An isoleucine on a strand of the arginine repressor from Oscillospiraceae sits at the heart of this binding site, with hydrophobic side chains on one side and charged ones nearby. Its partner here is an 80-residue minibinder. All the structures are models, and every effect on binding comes from a calculation on the interface, not from an experiment.

Target sequence: MKATRHAKILELIQNHTVTTQEELQTLLEGCGFYATQATISRDIRELRLVKVLSPGGLYYYTQNTAAPADTLQLSGDSVFMRSIRSVDCAGNIVVIKTHSAMASAVCEAVDNSNRPEILGTIAGENTIFVLLKTEHFADEFCNHLRELMKKNLSR

Starting binder: SLNLSPREREFLKRFIAAMYRVAREWGDEELMRVARRALRLLGVDVDELDFPEGDAEEYLARLAAEYRAQGIDLRIRLAQ

Computed backbone of the complex, before any changes:
Amino acid sequence: MKATRHAKILELIQNHTVTTQEELQTLLEGCGFYATQATISRDIRELRLVKVLSPGGLYYYTQNTAAPADTLQLSGDSVFMRSIRSVDCAGNIVVIKTHSAMASAVCEAVDNSNRPEILGTIAGENTIFVLLKTEHFADEFCNHLRELMKKNLSR
Amino acid sequence: SLNLSPREREFLKRFIAAMYRVAREWGDEELMRVARRALRLLGVDVDELDFPEGDAEEYLARLAAEYRAQGIDLRIRLAQ
């Protein structure tokens, strides 16, 4: 059953560093789940799994779920919102500029918002780039961030 | 319009191009389309780029390591 296979996939990526779909397939077979690469690719999409590049150069699958209460979050009261200097958008790109020490932390908070319209984020130096599915989503996200910034300024 | 320094613009071009290559390897047409549109905004036609042969994910990792050697730790997340 698909639900049982999905639960095993989530368990496997939590307990192993899974870097390829072939590796995931092998691990699933060891657990008694025999699925084609096409099936596994669909499962990854349906579970909204993401691949993350670690500082060590490993590019692995992880779950894109809502963060626990003690993790980095974007909110109007967040210290991370105070570190944002500007937000701009054009086309399907949103650019967030921060104080240089904060780009990675702010980007993590963006990632933890688990917005399905975001297909990729890149952070380095003092700049974060957010790639969205459409220009409409980019405008909406940019405006949302600007509203959060206004709340911080009025505190 | 985006207000990017030349370094920021080059940074963005390189990593979106790498994203496109990873998306192509994954067969993720949506991410390919999104990356192409973003590159076009930056003045890059992805069809004119020469991508090195080999694993696209390894290429992305090498780019990240290049920036790390300059003291810049990258955080990159791609949805499939």

That isoleucine is the target's Ile122. The binder's first two helices cover it and the neighboring Ile93, Leu119, Phe129 and Leu131. The binder's C-terminal strand lies between two target strands, pairing with Leu119, Thr121 and Ala123 on one side and Lys51 and Leu53 on the other. Each mutant is made from the best design so far, called the parent, and compared with it. Edits are always to the binder.

What does Asp73Arg do to a loop residue that only grazes the target's Ala123 and Gly124? The result is a predicted loss. Arg73 packs against target Glu108, forms a salt bridge with Asp111 and takes over the backbone pairing with Ala123. The binder's Arg75 moves along to target Thr121, the pose shifts, and binder Phe11 leaves target Ile122 and Phe129. The strand appears to slip out of register, at a cost the new salt bridge does not repay.

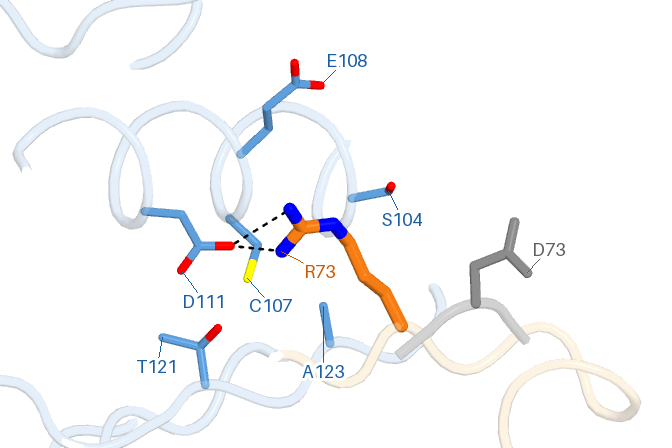
Asp73Arg near target Glu108, Asp111 and Ala123, with the old binder laid onto the new pose; in the close-ups the old side chain is gray, the new one orange and target residues blue. Dashes in these pictures mark polar contacts in a single prediction; some don't hold up in repeat predictions, and the text doesn't count them.

Trp26, in the first helix, rests on the target's Lys51 and Tyr59, so how does Trp26Tyr fare? It brings a large predicted loss. The model cannot place the mutant with confidence, leaving no contacts to interpret. The smaller ring may cover this patch less well.

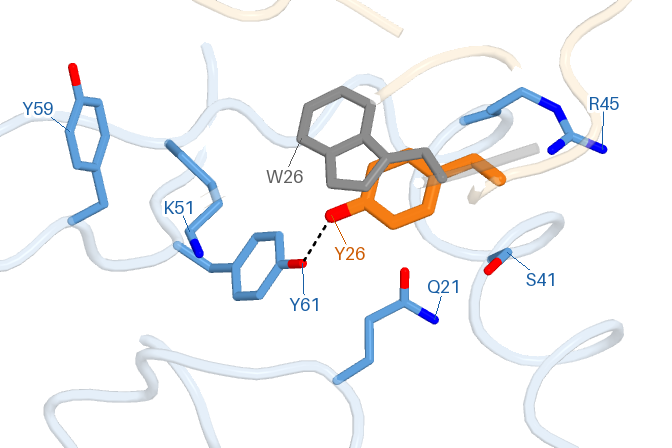
Trp26Tyr with target Gln21, Lys51, Tyr59 and Tyr61.

What follows from Ala38Glu, where the second helix meets the target's Ile93? A loss is predicted. Glu38 keeps that contact, packs against target Asn92 and hydrogen-bonds to its backbone. However, binder Leu2 leaves target Ile93, Met19 leaves target Ile122, and Glu30 loses its salt bridge to target Lys133. A long, charged side chain probably unsettles a helix that sits this close.

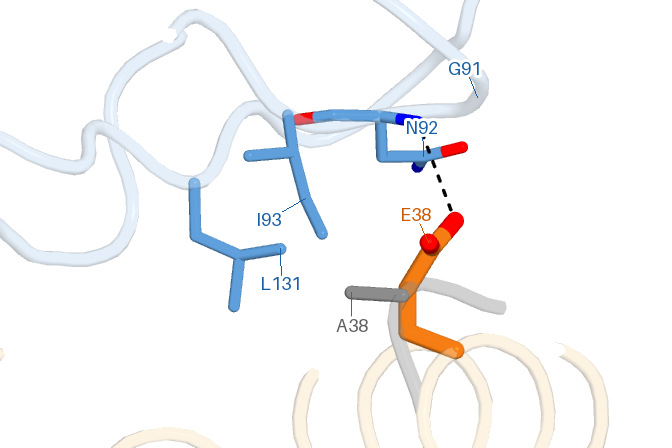
Ala38Glu beside target Asn92 and Ile93.

How does Trp26Glu compare, putting an acid in place of the ring that lies on target Lys51 and Tyr59? The predicted loss is large, and again no reliable pose emerges. Glutamate could in principle pair with the lysine, but it offers little surface for packing, which may matter more.

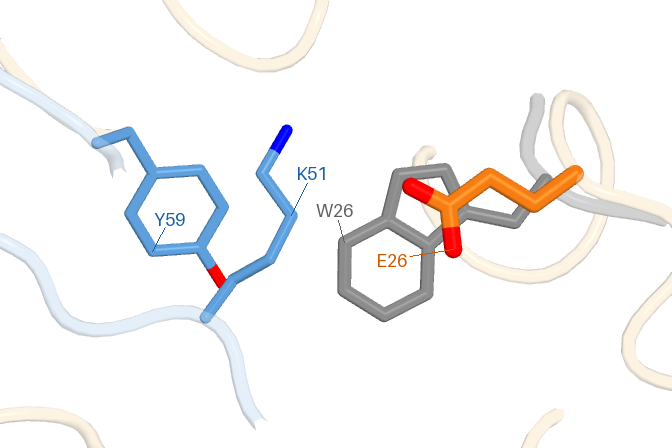
Trp26Glu, laid onto the earlier design's pose, with target Lys51 and Tyr59.

What happens when Leu41Val shortens another second-helix side chain that touches target Ile93? This gives a large predicted gain, and the mutant becomes the parent. Val41 packs against both Ala90 and Ile93 of the target. Binder Arg37 now touches target Asn92 and Ala38 makes a backbone hydrogen bond to it, although Met19 leaves target Gly120. The shorter side chain seems to let the helix settle against the target's turn around Asn92.

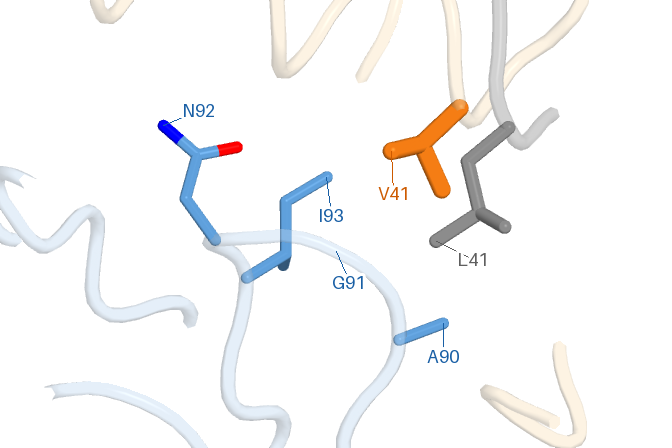
Leu41Val with target Ala90, Asn92 and Ile93.

What do Glu57Gln and Arg75Tyr do together? Glu57, in the third helix, forms a salt bridge with target Lys51, while Arg75, on the strand, forms one with Asp111 and touches Cys107 and Glu108. The pair causes a large predicted loss. Gln57 has no stable partner on the target, and binder Leu78 loses its backbone pairing with target Lys51. Tyr75 stays paired with target Ala123 and hydrogen-bonds to Asp111, but carries no charge. Removing the salt bridges is a likely cause, though the share of each edit is unknown.

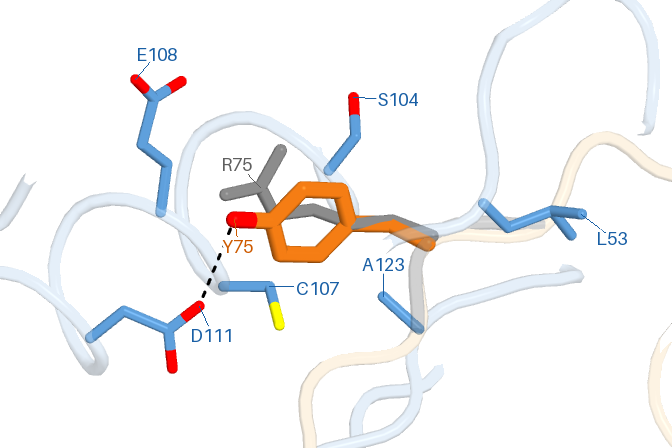
Arg75Tyr with target Cys107, Glu108, Asp111 and Ala123.

Leu2, near the N-terminus, nestles among target Cys89, Ala90, Ile93 and Val95, and Ile76 pairs with the backbone of target Leu53 and packs on it. What comes of Leu2Ala with Ile76Pro? A large loss is predicted, with no trustworthy pose. Alanine would leave much of the hydrophobic patch uncovered, and proline lacks the amide hydrogen used in strand pairing. Either could be responsible.

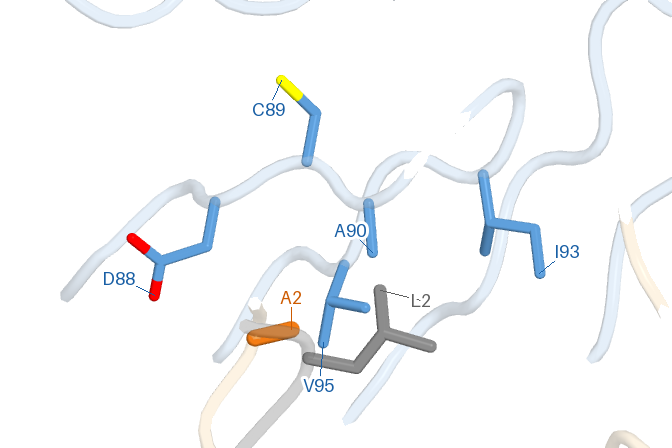
Leu2Ala with target Cys89, Ala90, Ile93 and Val95.

How does the binder respond to Leu31Ala and Ile72Leu, which alter a second-helix contact with target Leu119 and a loop contact with target Glu125? It suffers a large predicted loss. Ala31 makes no lasting contact, and Leu72 touches target Gly124 instead. Binder Ile16, Met19 and Glu30 come away from target Leu131, Ile122 and Leu119, respectively. Despite some new contacts elsewhere, the helices seem less well seated, and neither edit can be singled out.

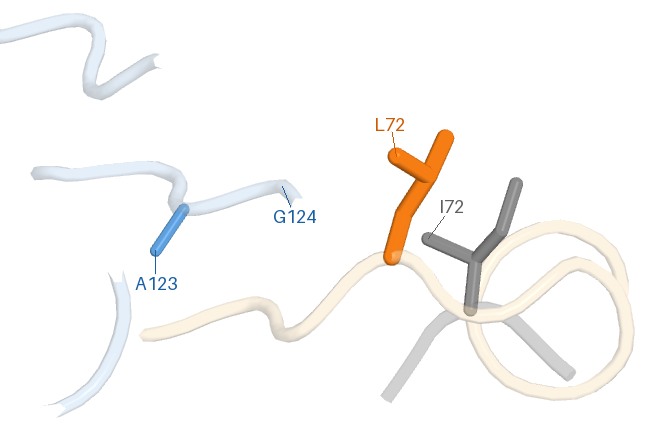
Ile72Leu near target Ala123 and Gly124, with the old binder laid onto the new pose.

With Val41 in place, what does Asp73Arg do? The aspartate still just brushes target Ala123 and Gly124. This time the predicted loss is large. Arg73 touches target Ser104 and again pairs with the backbone of Ala123, now without a salt bridge. Binder Phe11 once more leaves target Ile122 and Phe129. In both backgrounds, drawing this loop residue into the sheet appears to disturb the first helix.

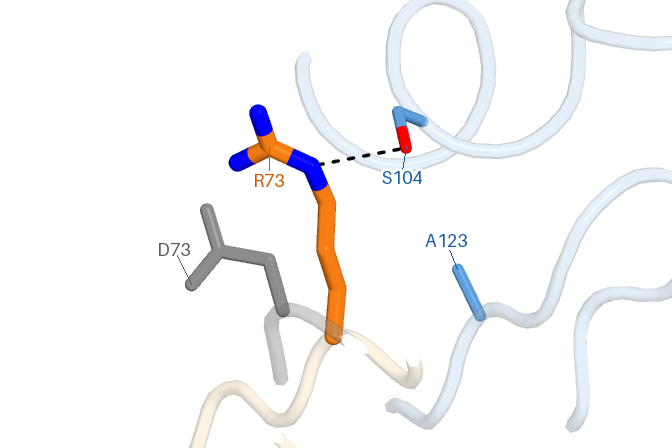
Asp73Arg with target Ser104 and Ala123, the old binder laid onto the new pose.

What if Leu31Ala, at the contact with target Leu119, comes with Arg68Gln, at a third-helix residue that skims target Pro55 and Gly56? Predicted binding is essentially unchanged, so the parent stays. Ala31 still reaches target Leu119, while Gln68 packs on target Leu53 and hydrogen-bonds to the backbone of Gly57. Alanine is therefore tolerable at position 31 in this setting, although the glutamine may be offsetting a cost.

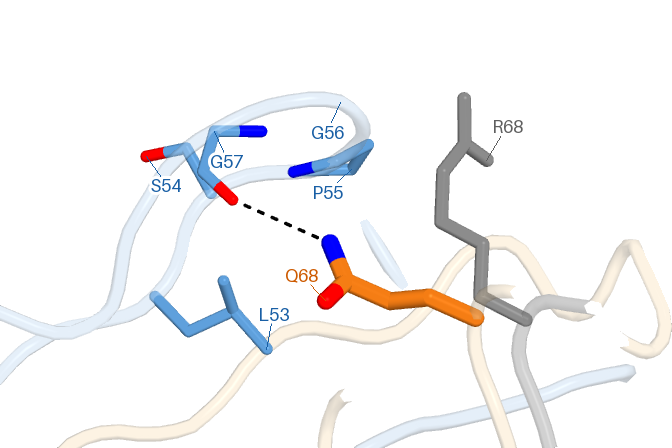
Arg68Gln with target Leu53, Pro55, Gly56 and Gly57.

Ile16, in the first helix, touches target Leu131. Val34, in the second, touches target Leu119 and Lys133 and makes a backbone hydrogen bond to Asn92. What is the effect of Ile16Leu with Val34Ala? They yield a predicted gain, and both are carried into the new parent. Leu16 stays on target Leu131, and Ala34 now packs there too while keeping its hydrogen bond. Binder Ile76 also reaches target Ile122. Both new residues favor helices and may fit more snugly around the target's Leu131, but the credit belongs to the pair.

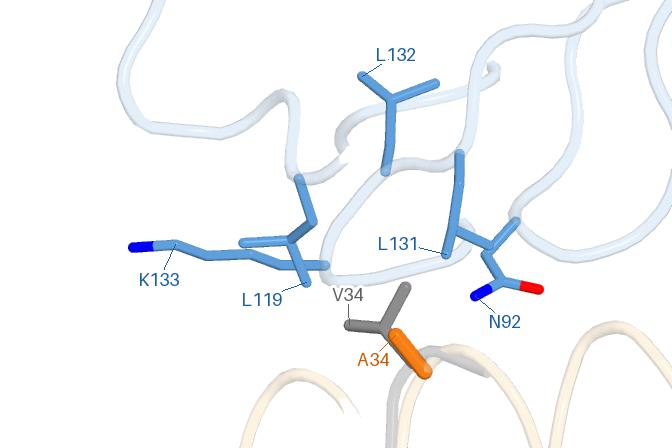
Val34Ala with target Asn92, Leu119, Leu131 and Lys133.

Ala79 pairs with the backbone of target Leu119 and packs against it, so what does Ala79Ile change? The prediction hardly moves, and the edit is not kept. Ile79 preserves both interactions and adds a contact with target Val50. There seems to be room here, but little reward for filling it.

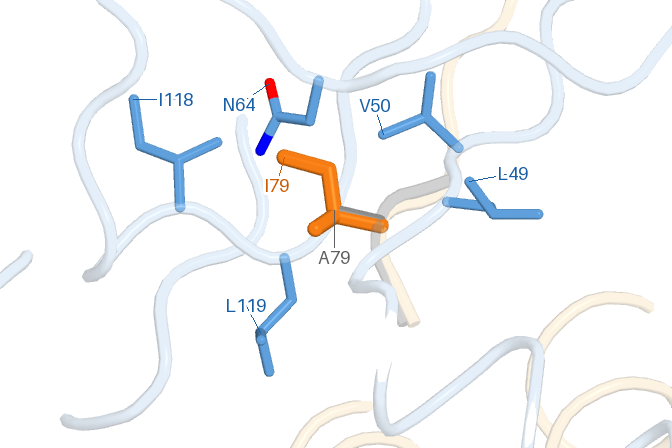
Ala79Ile with target Val50 and Leu119.

What happens with Phe15Leu and Leu31Gly, at side chains resting on target Ile122 and Leu119, respectively? Together they produce a large predicted loss. Leu15 still touches target Ile122, but Gly31 scarcely meets Leu119. Binder Phe11 loses target Ile122 and Phe129, and Leu12 loses target Ile93. Less hydrophobic bulk and a helix-weakening glycine are both plausible causes, and this mutant cannot separate them.

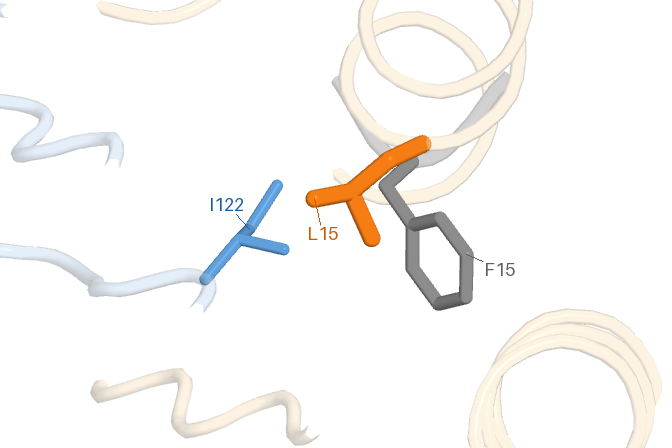
Phe15Leu beside target Ile122.

In the current parent, Trp26 packs only against target Lys51. How does Trp26Arg fare? There is no appreciable predicted change, and the parent is retained. Arg26 finds no consistent target contact, and binder Ile76 and Leu78 lose their backbone pairing with target Leu53 and Lys51. The contacts do not explain this tolerance, but tryptophan is evidently not indispensable in this background.

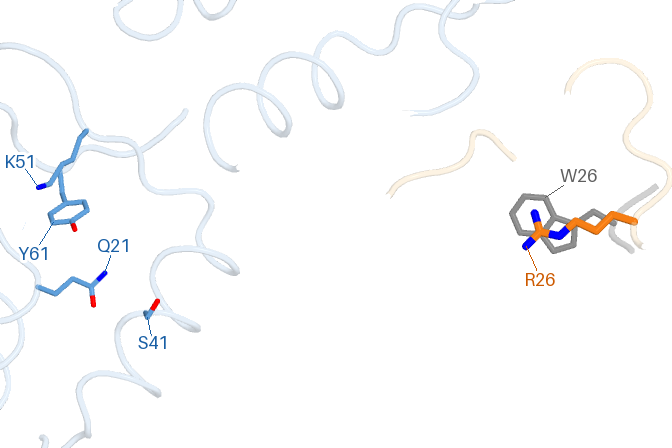
Trp26Arg with target Gln21, Ser41, Lys51 and Tyr61.

And what does Trp26Tyr do to that same contact with target Lys51 in this parent? It gives a predicted loss, milder than before. Tyr26 packs on target Gln21 and Gln37 instead, while binder Phe11, Met19 and Ile76 lose contacts with target Phe129, Ile122 and Leu53, respectively. Since arginine is tolerated without a stable contact, leaving the lysine cannot be the whole explanation. Position 26 may prefer long side chains, but that is tentative.

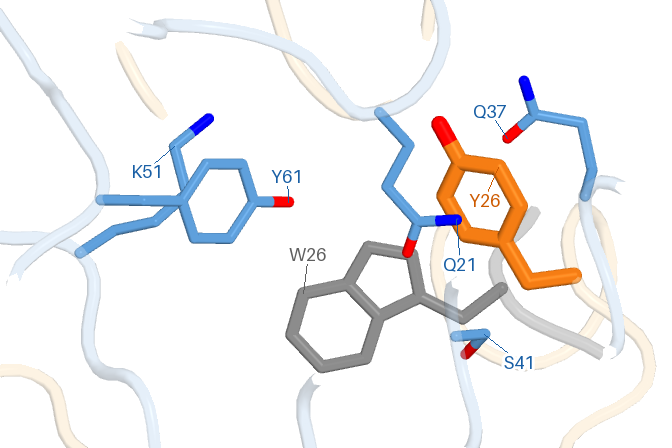
Trp26Tyr with target Gln21, Gln37 and Lys51.

What comes of Ala64Arg, at a third-helix residue that lies just within reach of target Leu53? The calculation predicts a loss. Arg64 gains no steady partner on the target. Binder Ile76 loses its backbone pairing with target Leu53 and its contact with Ile122, and Arg77 loses a hydrogen bond to the target's Asn64. The added bulk may disturb the way the strand lies.

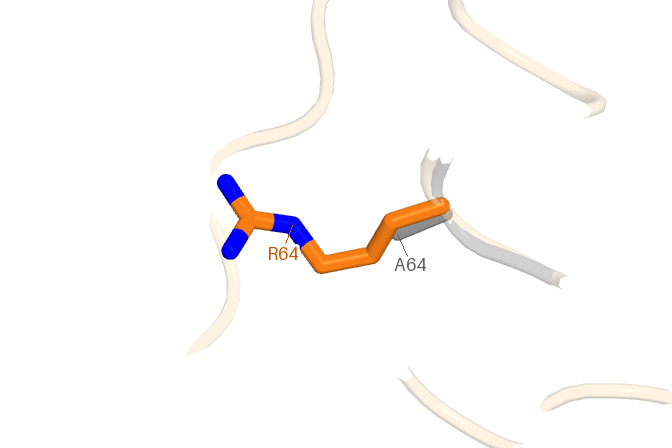
Ala64Arg, with the old binder laid onto the new pose and no target residue close enough to draw.

Ile76 now packs between target Leu53 and Ile122 and pairs with the backbone of Leu53. What does Ile76Arg do? The outcome is a large predicted loss. Arg76 gives up those contacts for a hydrogen bond to the backbone of target Asp111, and the pose shifts. Binder Met19, Leu60 and Arg75 leave target Ile122, Tyr59 and Cys107, respectively. A charged side chain probably cannot stand in for a strand-favoring hydrophobic one between two nonpolar neighbors.

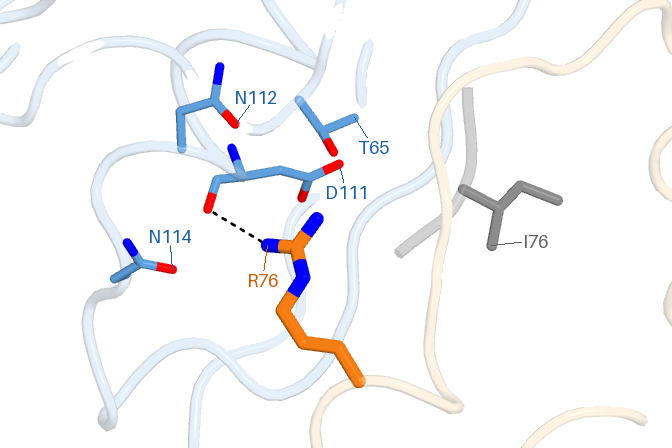
Ile76Arg with target Asp111, Asn112 and Asn114, the old binder laid onto the new pose.

What about Leu2Ile with Ala38Val? Leu2 covers target Cys89, Ala90, Ile93 and Val95, while Ala38 touches target Ile93 and makes a backbone hydrogen bond to Asn92. A large predicted loss follows, and the pose is too uncertain to read. Both edits add branching next to the backbone and might crowd the target's Ile93. As with glutamate, extra bulk at position 38 is suspect, though it is not isolated here.

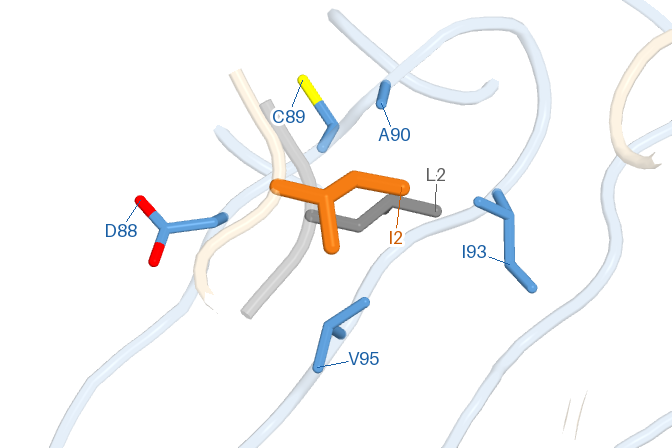
Leu2Ile with target Cys89, Ala90, Ile93 and Val95.

The best design overall carries Ile16Leu, Val34Ala and Leu41Val. It shows a large predicted gain over the starting binder, and its interface is modelled with confidence.

Final binder: SLNLSPREREFLKRFLAAMYRVAREWGDEELMRAARRALRVLGVDVDELDFPEGDAEEYLARLAAEYRAQGIDLRIRLAQ

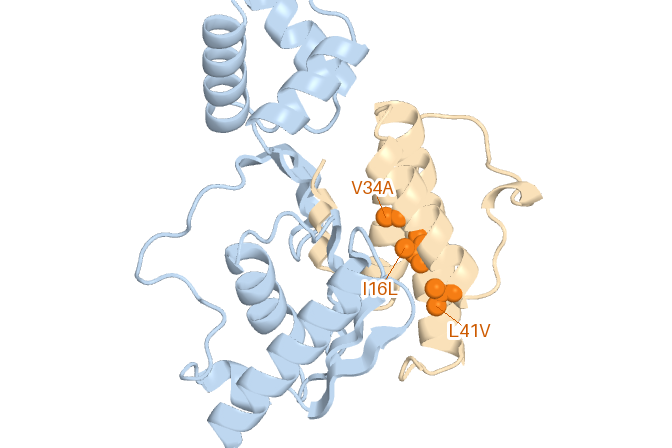
The whole final complex, with the target in pale blue, the binder in pale orange and the side chains that differ from the start as orange spheres.

For this target, the predictions favor a close-fitting hydrophobic face over Ile93, Val95, Ile122, Phe129 and Leu131, supplied by the binder's Leu2, Leu4, Phe11, Leu12, Phe15, Leu16 and Met19. Near the target's Asn92 they favor compact side chains on the second helix: valine at 41, the clearest single improvement, alanine at 38, and alanine at 34 when combined with Leu16.

They also favor a strand held in register between the two target strands, with hydrophobic Ile76 meeting target Leu53 and Ile122. The preferred design keeps complementary charges around this core, pairing binder Glu8, Glu30 and Glu57 with target Lys97, Lys133 and Lys51, and binder Arg75 and Arg77 with target Asp111. Position 79 accepts alanine or isoleucine, and position 26 tryptophan or, in the final background, arginine.

The predictions disfavor arginine at binder positions 64, 73 and 76, glutamate at 26 and 38, and tyrosine at 26. Proline in the strand, glycine at 31, replacing Leu2 and removing salt bridges also look risky, though each appears only in combined edits. A new contact is favored only when the helices and strand remain well seated around it.